The target is a D-hexose-6-phosphate mutarotase from a Betaproteobacteria bacterium, possibly just one domain of it. The binding site spans strands near both ends of its sequence and the adjoining loops. The binder is a nanobody, numbered sequentially along its chain. Every structure and binding effect here is computed, not measured.

Target: MNGLATIDFHGLPAIQIRAPDGACAIVTYHGAHIVSWIPAGGAEWIYLSEHSQFATAAPIRGGVPVVFPQFATYGPLPHHGILRTRVWRLVEGKVHNGRARVDFRSEDCDETRDVWPHGFGVELAVEVAGNHLEIAMQV

Starting nanobody: QVQLAESGGGLVQPGGSLRLSCSASGGTFDIFLMGWYRQAPGKQRELVASIVDPREPITNYADSVKGRFTISRDNVEKRVYLEMNNLKPEDTAVYYCNAYTQSGRYWGQGTQVTVSS

Computed backbone of the complex, before any changes:
């Protein structure tokens, strides 16, 4: 597939997206976590801790996590909320008009409602081209 | 909890074909990503093929199996298939089904594929 590939990133499945100009990002399905971004013609911009545990129940240290619904410890929920340690569904991936984009979705379920008793639907879009990384979150 | 069951393994001659099947059961939930991994004796488990199924499926294959293996899935029946053609002795391994759901990652118990004269 030109520009979209599921790869193994330290034992976790991740989607790699690549624009025609070579801009590239890697986003794990675990947490919809951006773990790599390389602008076209450039070098890696994302820091990851060497102590990261790449497991489905643990947060990835570094990169760009999703923080929802709680920032840090400002509330009764885990640090930075509950979504960065859950698996997200890929709802669309495409290369269009010179840009590579993926859209992820995470929704409440019995497990999330046991911890935070509310309904939610969160979508995250990640898009790369040139020297740009665009991240859009919709709740 | 999700239970994964593989079938279709066996002994086959080089150049032959096998079709692996994996079914998921154990509750009502969406399976986001499915794949096949394999592990030969003394080697690490490696990804063989994966499929994620947004509006148009995105499939990926290990270089060693491209053009010979095809992954597909049935989202209604919650099954994934691996069609293996032109099998080679180096394809001999235990093949594991893998699934990701909203509740985590699950593995089957594996099915043996042996390619031998």
């Amino acid at each position: 597939m030109n520009g979209l590939a599921t790869i193994d990133f330290h034992g976790l499945p991740a989607i790699q997206i690549r624009a025609p100009d070579g801009a590239c990002a890697i986003v794990t399905y675990h947490g919809a976590h951006i773990v790599s971004w390389i602008p076209a013609g450039g070098a890696e911009w994302i820091y990851l801790s060497e102590h990261s545990q790449f497991a489905t129940a643990a947060p990835i240290r570094g990169g760009v996590p999703v923080v929802f619904p709680q920032f840090a410890t400002y509330g009764p929920l885990p640090h930075h909320g509950i979504l960065r340690t859950r698996v997200w569904r890929l709802v669309e991936g495409k290369v269009h008009n010179g840009r590579a984009r993926v859209d992820f979705r995470s929704e409440d379920c019995d497990e999330t409602r046991d911890v935070w008793p509310h309904g939610f639907g969160v979508e995250l879009a990640v898009e790369v081209a040139g020297n740009h990384l665009e991240i859009a979150m919709q709740v | 909890q999700v239970q994964l069951a593989e079938s279709g393994g066996g002994l086959v001659q080089p150049g032959g074909s096998l079709r692996l099947s994996c079914s998921a059961s154990g509750g009502t939930f969406d399976i986001f990503l499915m794949g096949w991994y394999r592990q030969a004796p003394g080697k690490q488990r490696e990804l063989v093929a994966s499929i994620v199924d947004p509006r148009e499926p995105i499939t990926n294959y290990a270089d060693s199996v491209k053009g010979r293996f095809t992954i597909s899935r049935d989202n209604v029946e919650k099954r994934v298939y691996l069609e293996m053609n032109n099998l080679k002795p180096e394809d001999t391994a235990v093949y594991y089904c893998n699934a990701y759901t909203q509740s985590g990652r699950y593995w089957g118990q594996g099915t043996q594929v042996t390619v031998s004269s």

## Round 1: V52I

The binder's Val52, in CDR2, rests against the target's Leu90. Does V52I improve predicted binding, or is it a liability? It's a serious liability. No reliable pose emerges, which suggests there is little room for even one more carbon.

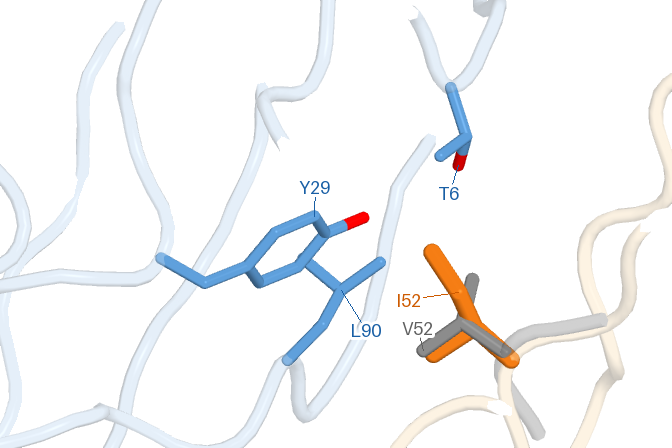
V52I beside the target's Thr6, Tyr29 and Leu90, with the old side chain gray, the new one orange and target residues blue. The close-ups each come from a single predicted structure, whose polar contacts are dashed; some don't hold up in repeat predictions, and the text doesn't count them.

## Round 2: P54A/R55K

Also in CDR2, Pro54 contacts the target's Leu90 and Val91, while Arg55 grazes Val91. Would swapping in P54A/R55K improve our hit? Yes, it's a predicted improvement, and we keep it.

Ala54 still touches Leu90. Lys55 forms a backbone-to-backbone hydrogen bond with Val91 and a salt bridge with the target's Glu92, and the binder's Gln102 gains a backbone bond to the target's Val87. Removing proline's rigid ring may let the loop settle against the strand, though the two mutations share the credit.

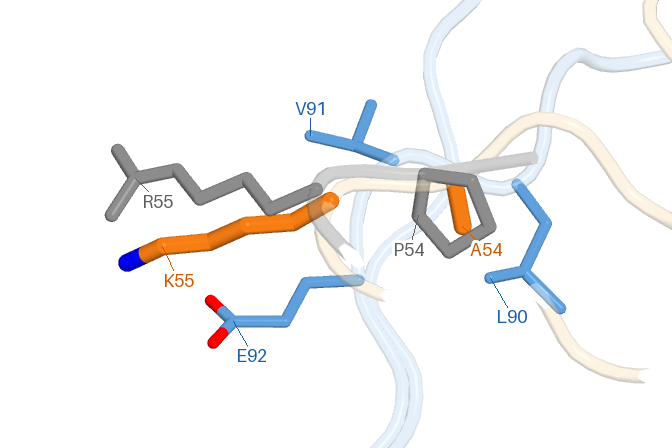
P54A/R55K beside the target's Leu90, Val91 and Glu92.

## Round 3: T101A

Thr101, in CDR3, only brushes the target's Val87. How does T101A change predicted affinity? It probably leaves it unchanged, so we keep threonine.

Ala101 has no lasting contact. The pose shifts, but seemingly trades contacts for others of similar worth.

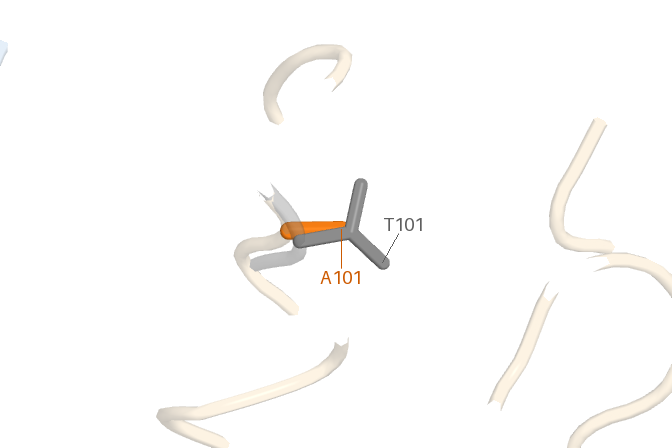
T101A, with the old binder overlaid on the new pose and no target residue near enough to draw.

## Round 4: D53E/Q102E

Asp53, in CDR2, grazes the target's Leu90. Gln102, in CDR3, hydrogen-bonds through backbone to the target's Arg86 and Val87 and touches Cys109. Does D53E/Q102E help or hurt? It improves predicted binding and becomes the best design so far.

Glu53 remains peripheral, while Glu102 lies against Arg86 and Val87, salt-bridging the first and hydrogen-bonding to the backbone of the second. The pose shifts too: the binder's Phe32 leaves the target's Trp88 and Arg89 for Pro13 and Tyr29, and its Leu33 moves from Tyr29 to Thr6. Charge pairing or the new seating could contribute, and neither mutation is isolated.

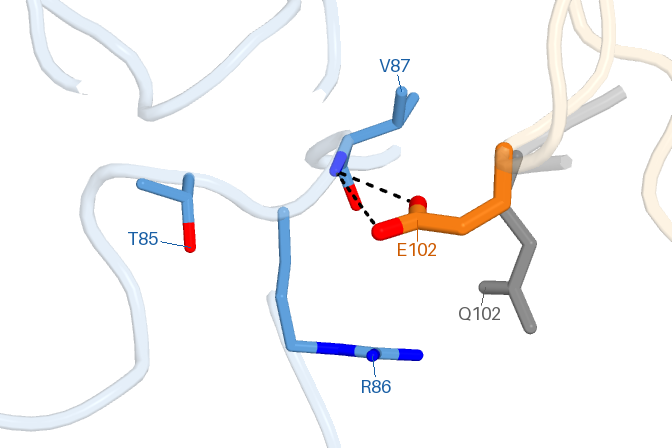
Q102E near the target's Thr85, Arg86 and Val87, with the old binder overlaid on the new pose.

## Round 5: E53R/G104D

Glu53 skims the target's Leu90, and Gly104, in CDR3, skims Thr56. Would E53R/G104D improve on the best design so far? No, it's a large predicted setback.

Arg53 hardly reaches Leu90, and Asp104 has no stable partner. Elsewhere, Lys55 stops nestling against Glu92, and Glu102 loses its hydrogen bond to Val87. The altered charges may unsettle both loops, but direct contacts explain little.

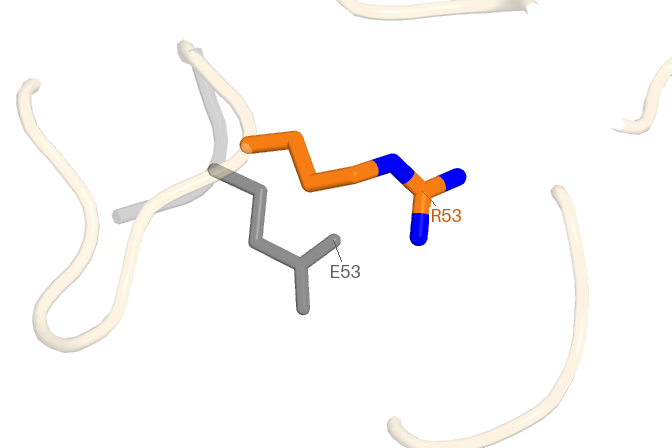
E53R, with no target residue near enough to draw.

## Round 6: V52G

Val52 now sits among the target's Thr6, Tyr29 and Leu90. How does V52G change affinity? The prediction is that it lowers it.

Gly52 just grazes Thr6, the pose shifts, and Phe32 loses Pro13, Tyr29 and Val87. Taken with round 1, this suggests a snug hydrophobic space that valine fills and glycine leaves empty.

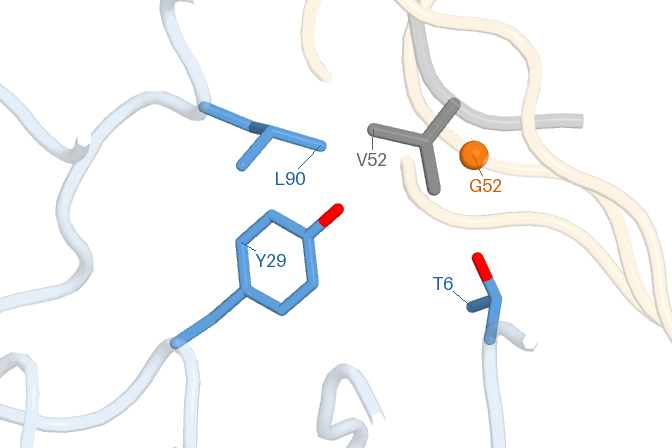
V52G among the target's Thr6, Tyr29 and Leu90.

## Round 7: E102M

Glu102 holds the salt bridge to the target's Arg86 and the hydrogen bond to Val87. Is E102M an asset or a liability? Neither; it's predicted to be neutral, and glutamate stays.

Met102 lies against both residues without either polar bond. Perhaps nonpolar contact compensates, or the salt bridge is worth little.

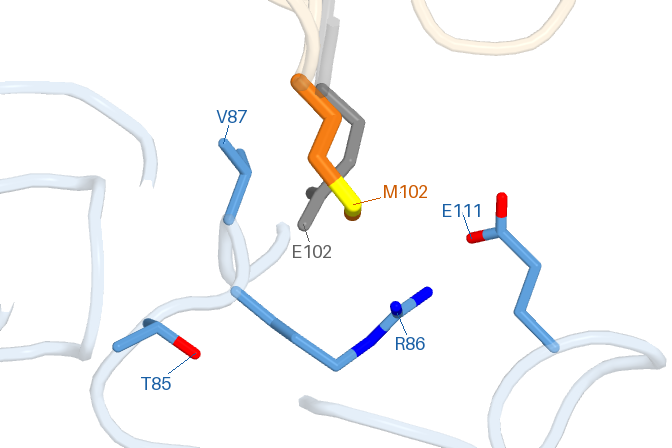
E102M near the target's Thr85, Arg86, Val87 and Glu111.

## Round 8: S50N

Ser50, in CDR2, scarcely touches the target's Thr6. Would swapping in S50N improve our hit? Yes, it's a predicted improvement, and we carry it forward.

Asn50 presses against Thr6 and hydrogen-bonds to its backbone, while the binder's Ile58 gains contact with the target's Ile15. The longer amide apparently spans a gap that serine cannot.

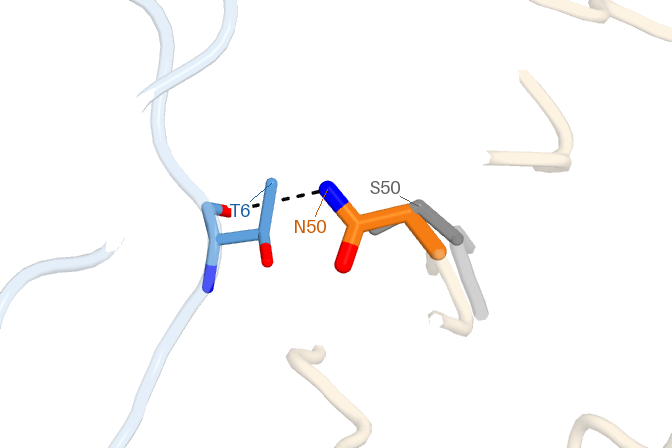
S50N beside the target's Thr6.

## Round 9: K55L/Y100R

Lys55 bonds with the target's Val91 and Glu92, and Tyr100, in CDR3, rests on Pro13. How does K55L/Y100R change predicted affinity? It probably lowers it sharply.

The model finds no dependable pose. Leucine cannot form a salt bridge, and arginine replaces an aromatic ring suited to lying on proline. Either change could be responsible.

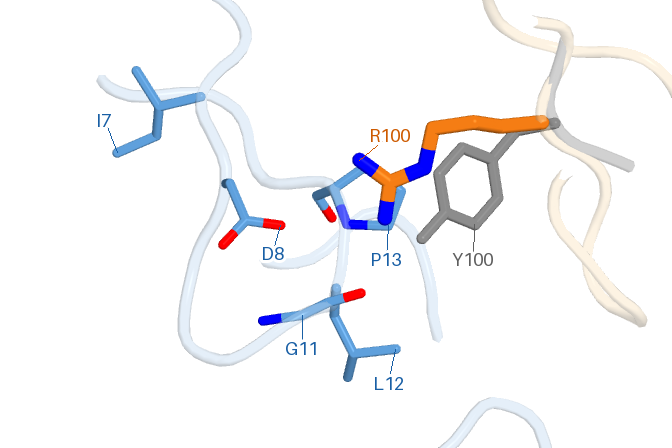
Y100R near the target's Ile7, Asp8, Gly11, Leu12 and Pro13, with the variant overlaid on the earlier pose.

## Round 10: F32G/I58L

Phe32, in CDR1, covers the target's Pro13, Tyr29 and Val87. Ile58, in CDR2, meets Leu4, Ile15 and Leu90. Does F32G/I58L improve predicted binding, or is it a liability? It's a liability.

Gly32 makes no steady contact, and Leu58 retains only Leu4. Tyr100 picks up Tyr29 and Val87, but Val52 and Glu102 shed contacts. Thinner hydrophobic packing at both mutated positions is a likely cause.

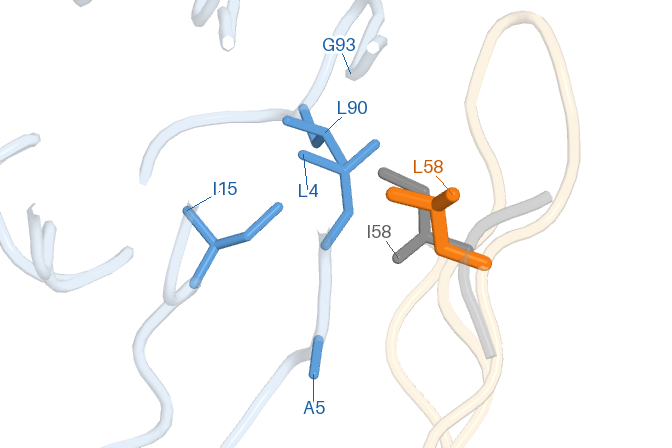
I58L near the target's Leu4, Ala5, Ile15, Leu90 and Gly93.

## Round 11: T59S

Thr59, in CDR2, lightly touches the target's Asn2 and Leu4. Would T59S be a better hit? No, it's predicted to be a lateral change, and we leave it out.

Ser59 gains a backbone hydrogen bond with Asn2, while Val52 loses Thr6 and Ile58 loses Leu90. These changes may cancel.

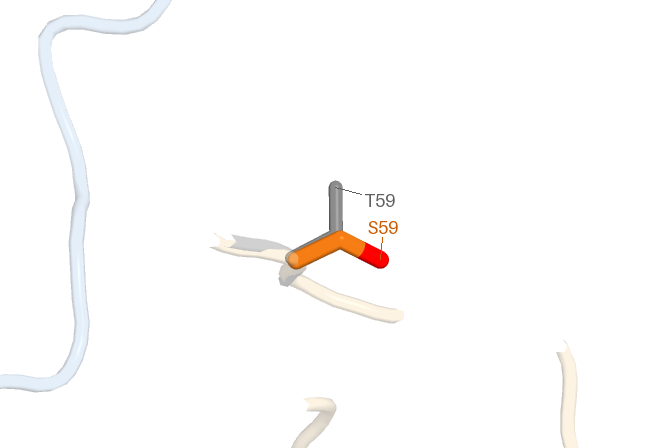
T59S, with no target residue near enough to draw.

## Round 12: F32Y/V52L

Phe32 and Val52 both touch the target's Tyr29, with Phe32 also on Pro13 and Val87, and Val52 on Thr6 and Leu90. What does F32Y/V52L do to predicted affinity? It probably cuts it steeply.

No credible pose remains. Crowding at position 52 would fit round 1, though tyrosine's added hydroxyl may also be at fault.

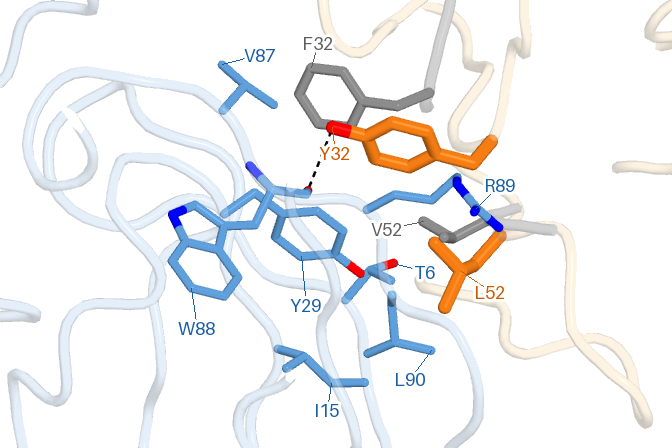
F32Y/V52L with the surrounding target residues, including Thr6, Tyr29, Val87 and Leu90.

## Round 13: G104D

Gly104 brushes the target's Thr56. Does G104D alone help or hurt predicted binding? Neither; it's neutral, and glycine stays.

Asp104 likewise only brushes Thr56. CDR3 gains backbone hydrogen bonds with the target's His30 and Thr56, perhaps offset by Glu102 nearing the like-charged Glu111 and by Ile58 losing Ile15. This points to E53R as the trouble in round 5, although that design lacked Asn50.

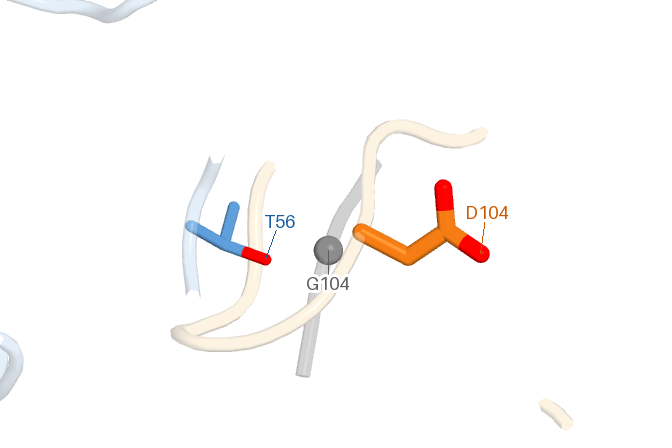
G104D beside the target's Thr56.

## Round 14: N50S/A54P

Asn50 bonds to the target's Thr6, and Ala54 touches Leu90. Would restoring the starting residues with N50S/A54P improve our hit? No, it's a major predicted setback.

Ser50 lets go of Thr6. Pro54 touches Leu90, Val91 and Glu92, yet Lys55 loses its salt bridge, and Val52 and Ile58 lose contacts. The drop exceeds round 8's gain, suggesting that proline carries its own cost, perhaps by constraining the loop.

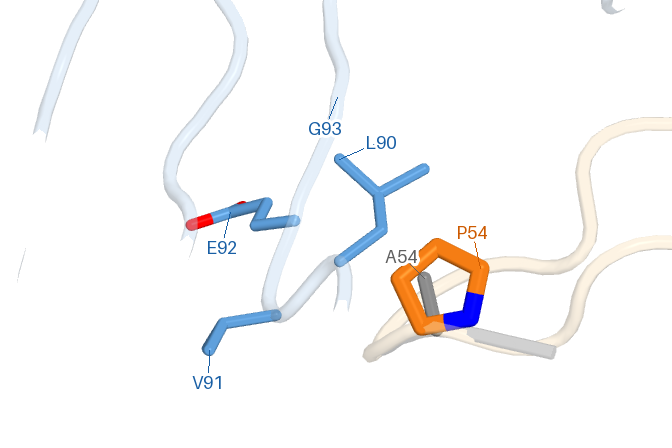
A54P beside the target's Leu90, Val91, Glu92 and Gly93.

## Round 15: K55R

Lys55 pairs with the backbone of the target's Val91 and the charge of Glu92. How does K55R change predicted affinity? It probably leaves it unchanged, so lysine stays.

Arg55 makes the same contacts. Either positive side chain seems to serve, which points to P54A as the source of round 2's gain.

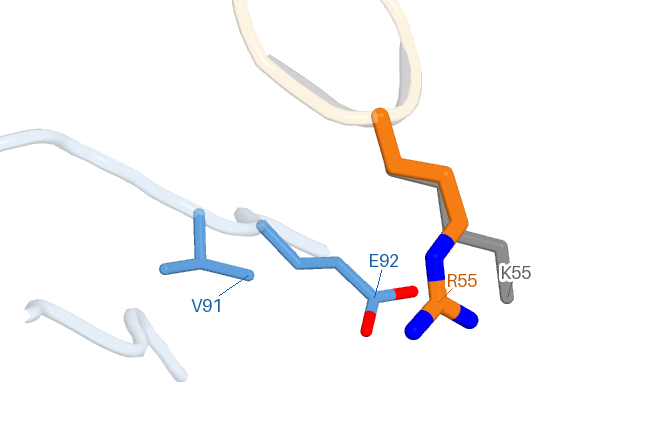
K55R beside the target's Val91 and Glu92.

## Round 16: E102T

Glu102 lies against the target's Arg86 and Val87 and bonds to both. Does E102T improve predicted binding, or is it a liability? Neither; it's neutral, and we retain glutamate.

Thr102 touches only Val87, while Thr59 gains a backbone hydrogen bond with the target's Asn2. As with methionine, the salt bridge appears dispensable.

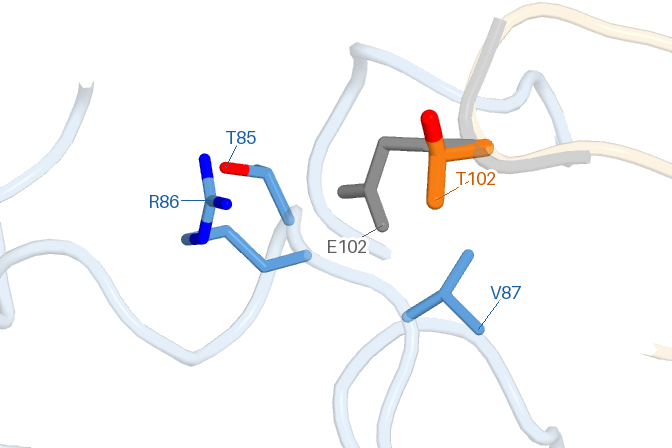
E102T near the target's Thr85, Arg86 and Val87.

## What this target wants

The best design overall comes from round 8 and carries S50N/D53E/P54A/R55K/Q102E. It is predicted to bind far better than the start, with a confidently modelled interface.

Final nanobody: QVQLAESGGGLVQPGGSLRLSCSASGGTFDIFLMGWYRQAPGKQRELVANIVEAKEPITNYADSVKGRFTISRDNVEKRVYLEMNNLKPEDTAVYYCNAYTESGRYWGQGTQVTVSS

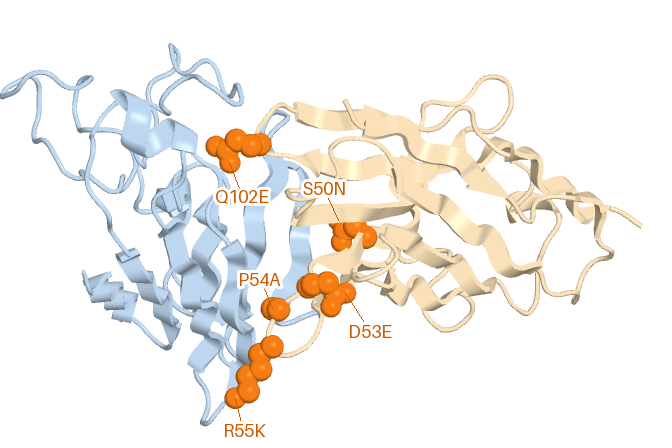
The final complex, with the target pale blue, the binder pale orange and side chains that differ from the start as orange spheres.

The predictions favor a closely fitted hydrophobic center. The binder's Val52 sits among the target's Thr6, Tyr29 and Leu90, flanked by Phe32 on Pro13, Tyr29 and Val87, and Ile58 on Leu4, Ile15 and Leu90. Leu33 and Tyr100 also cover Pro13, though these supporting residues are never tested singly.

Around that center, the predictions favor polar bonds to the target's strands: Asn50 and the framework's Asn60 reach the backbone of Thr6, while a small Ala54 precedes a lysine or arginine at 55 that engages Val91 and Glu92. Position 102 accepts glutamate, methionine or threonine, each touching Val87, and positions 59, 101 and 104 tolerate the changes tried.

They argue against enlarging or removing the side chain at 52 and against serine at 50. With less certainty, they also discourage proline at 54, arginine at 53, and giving up the aromatic rings at 32 and 100 or the positive charge at 55.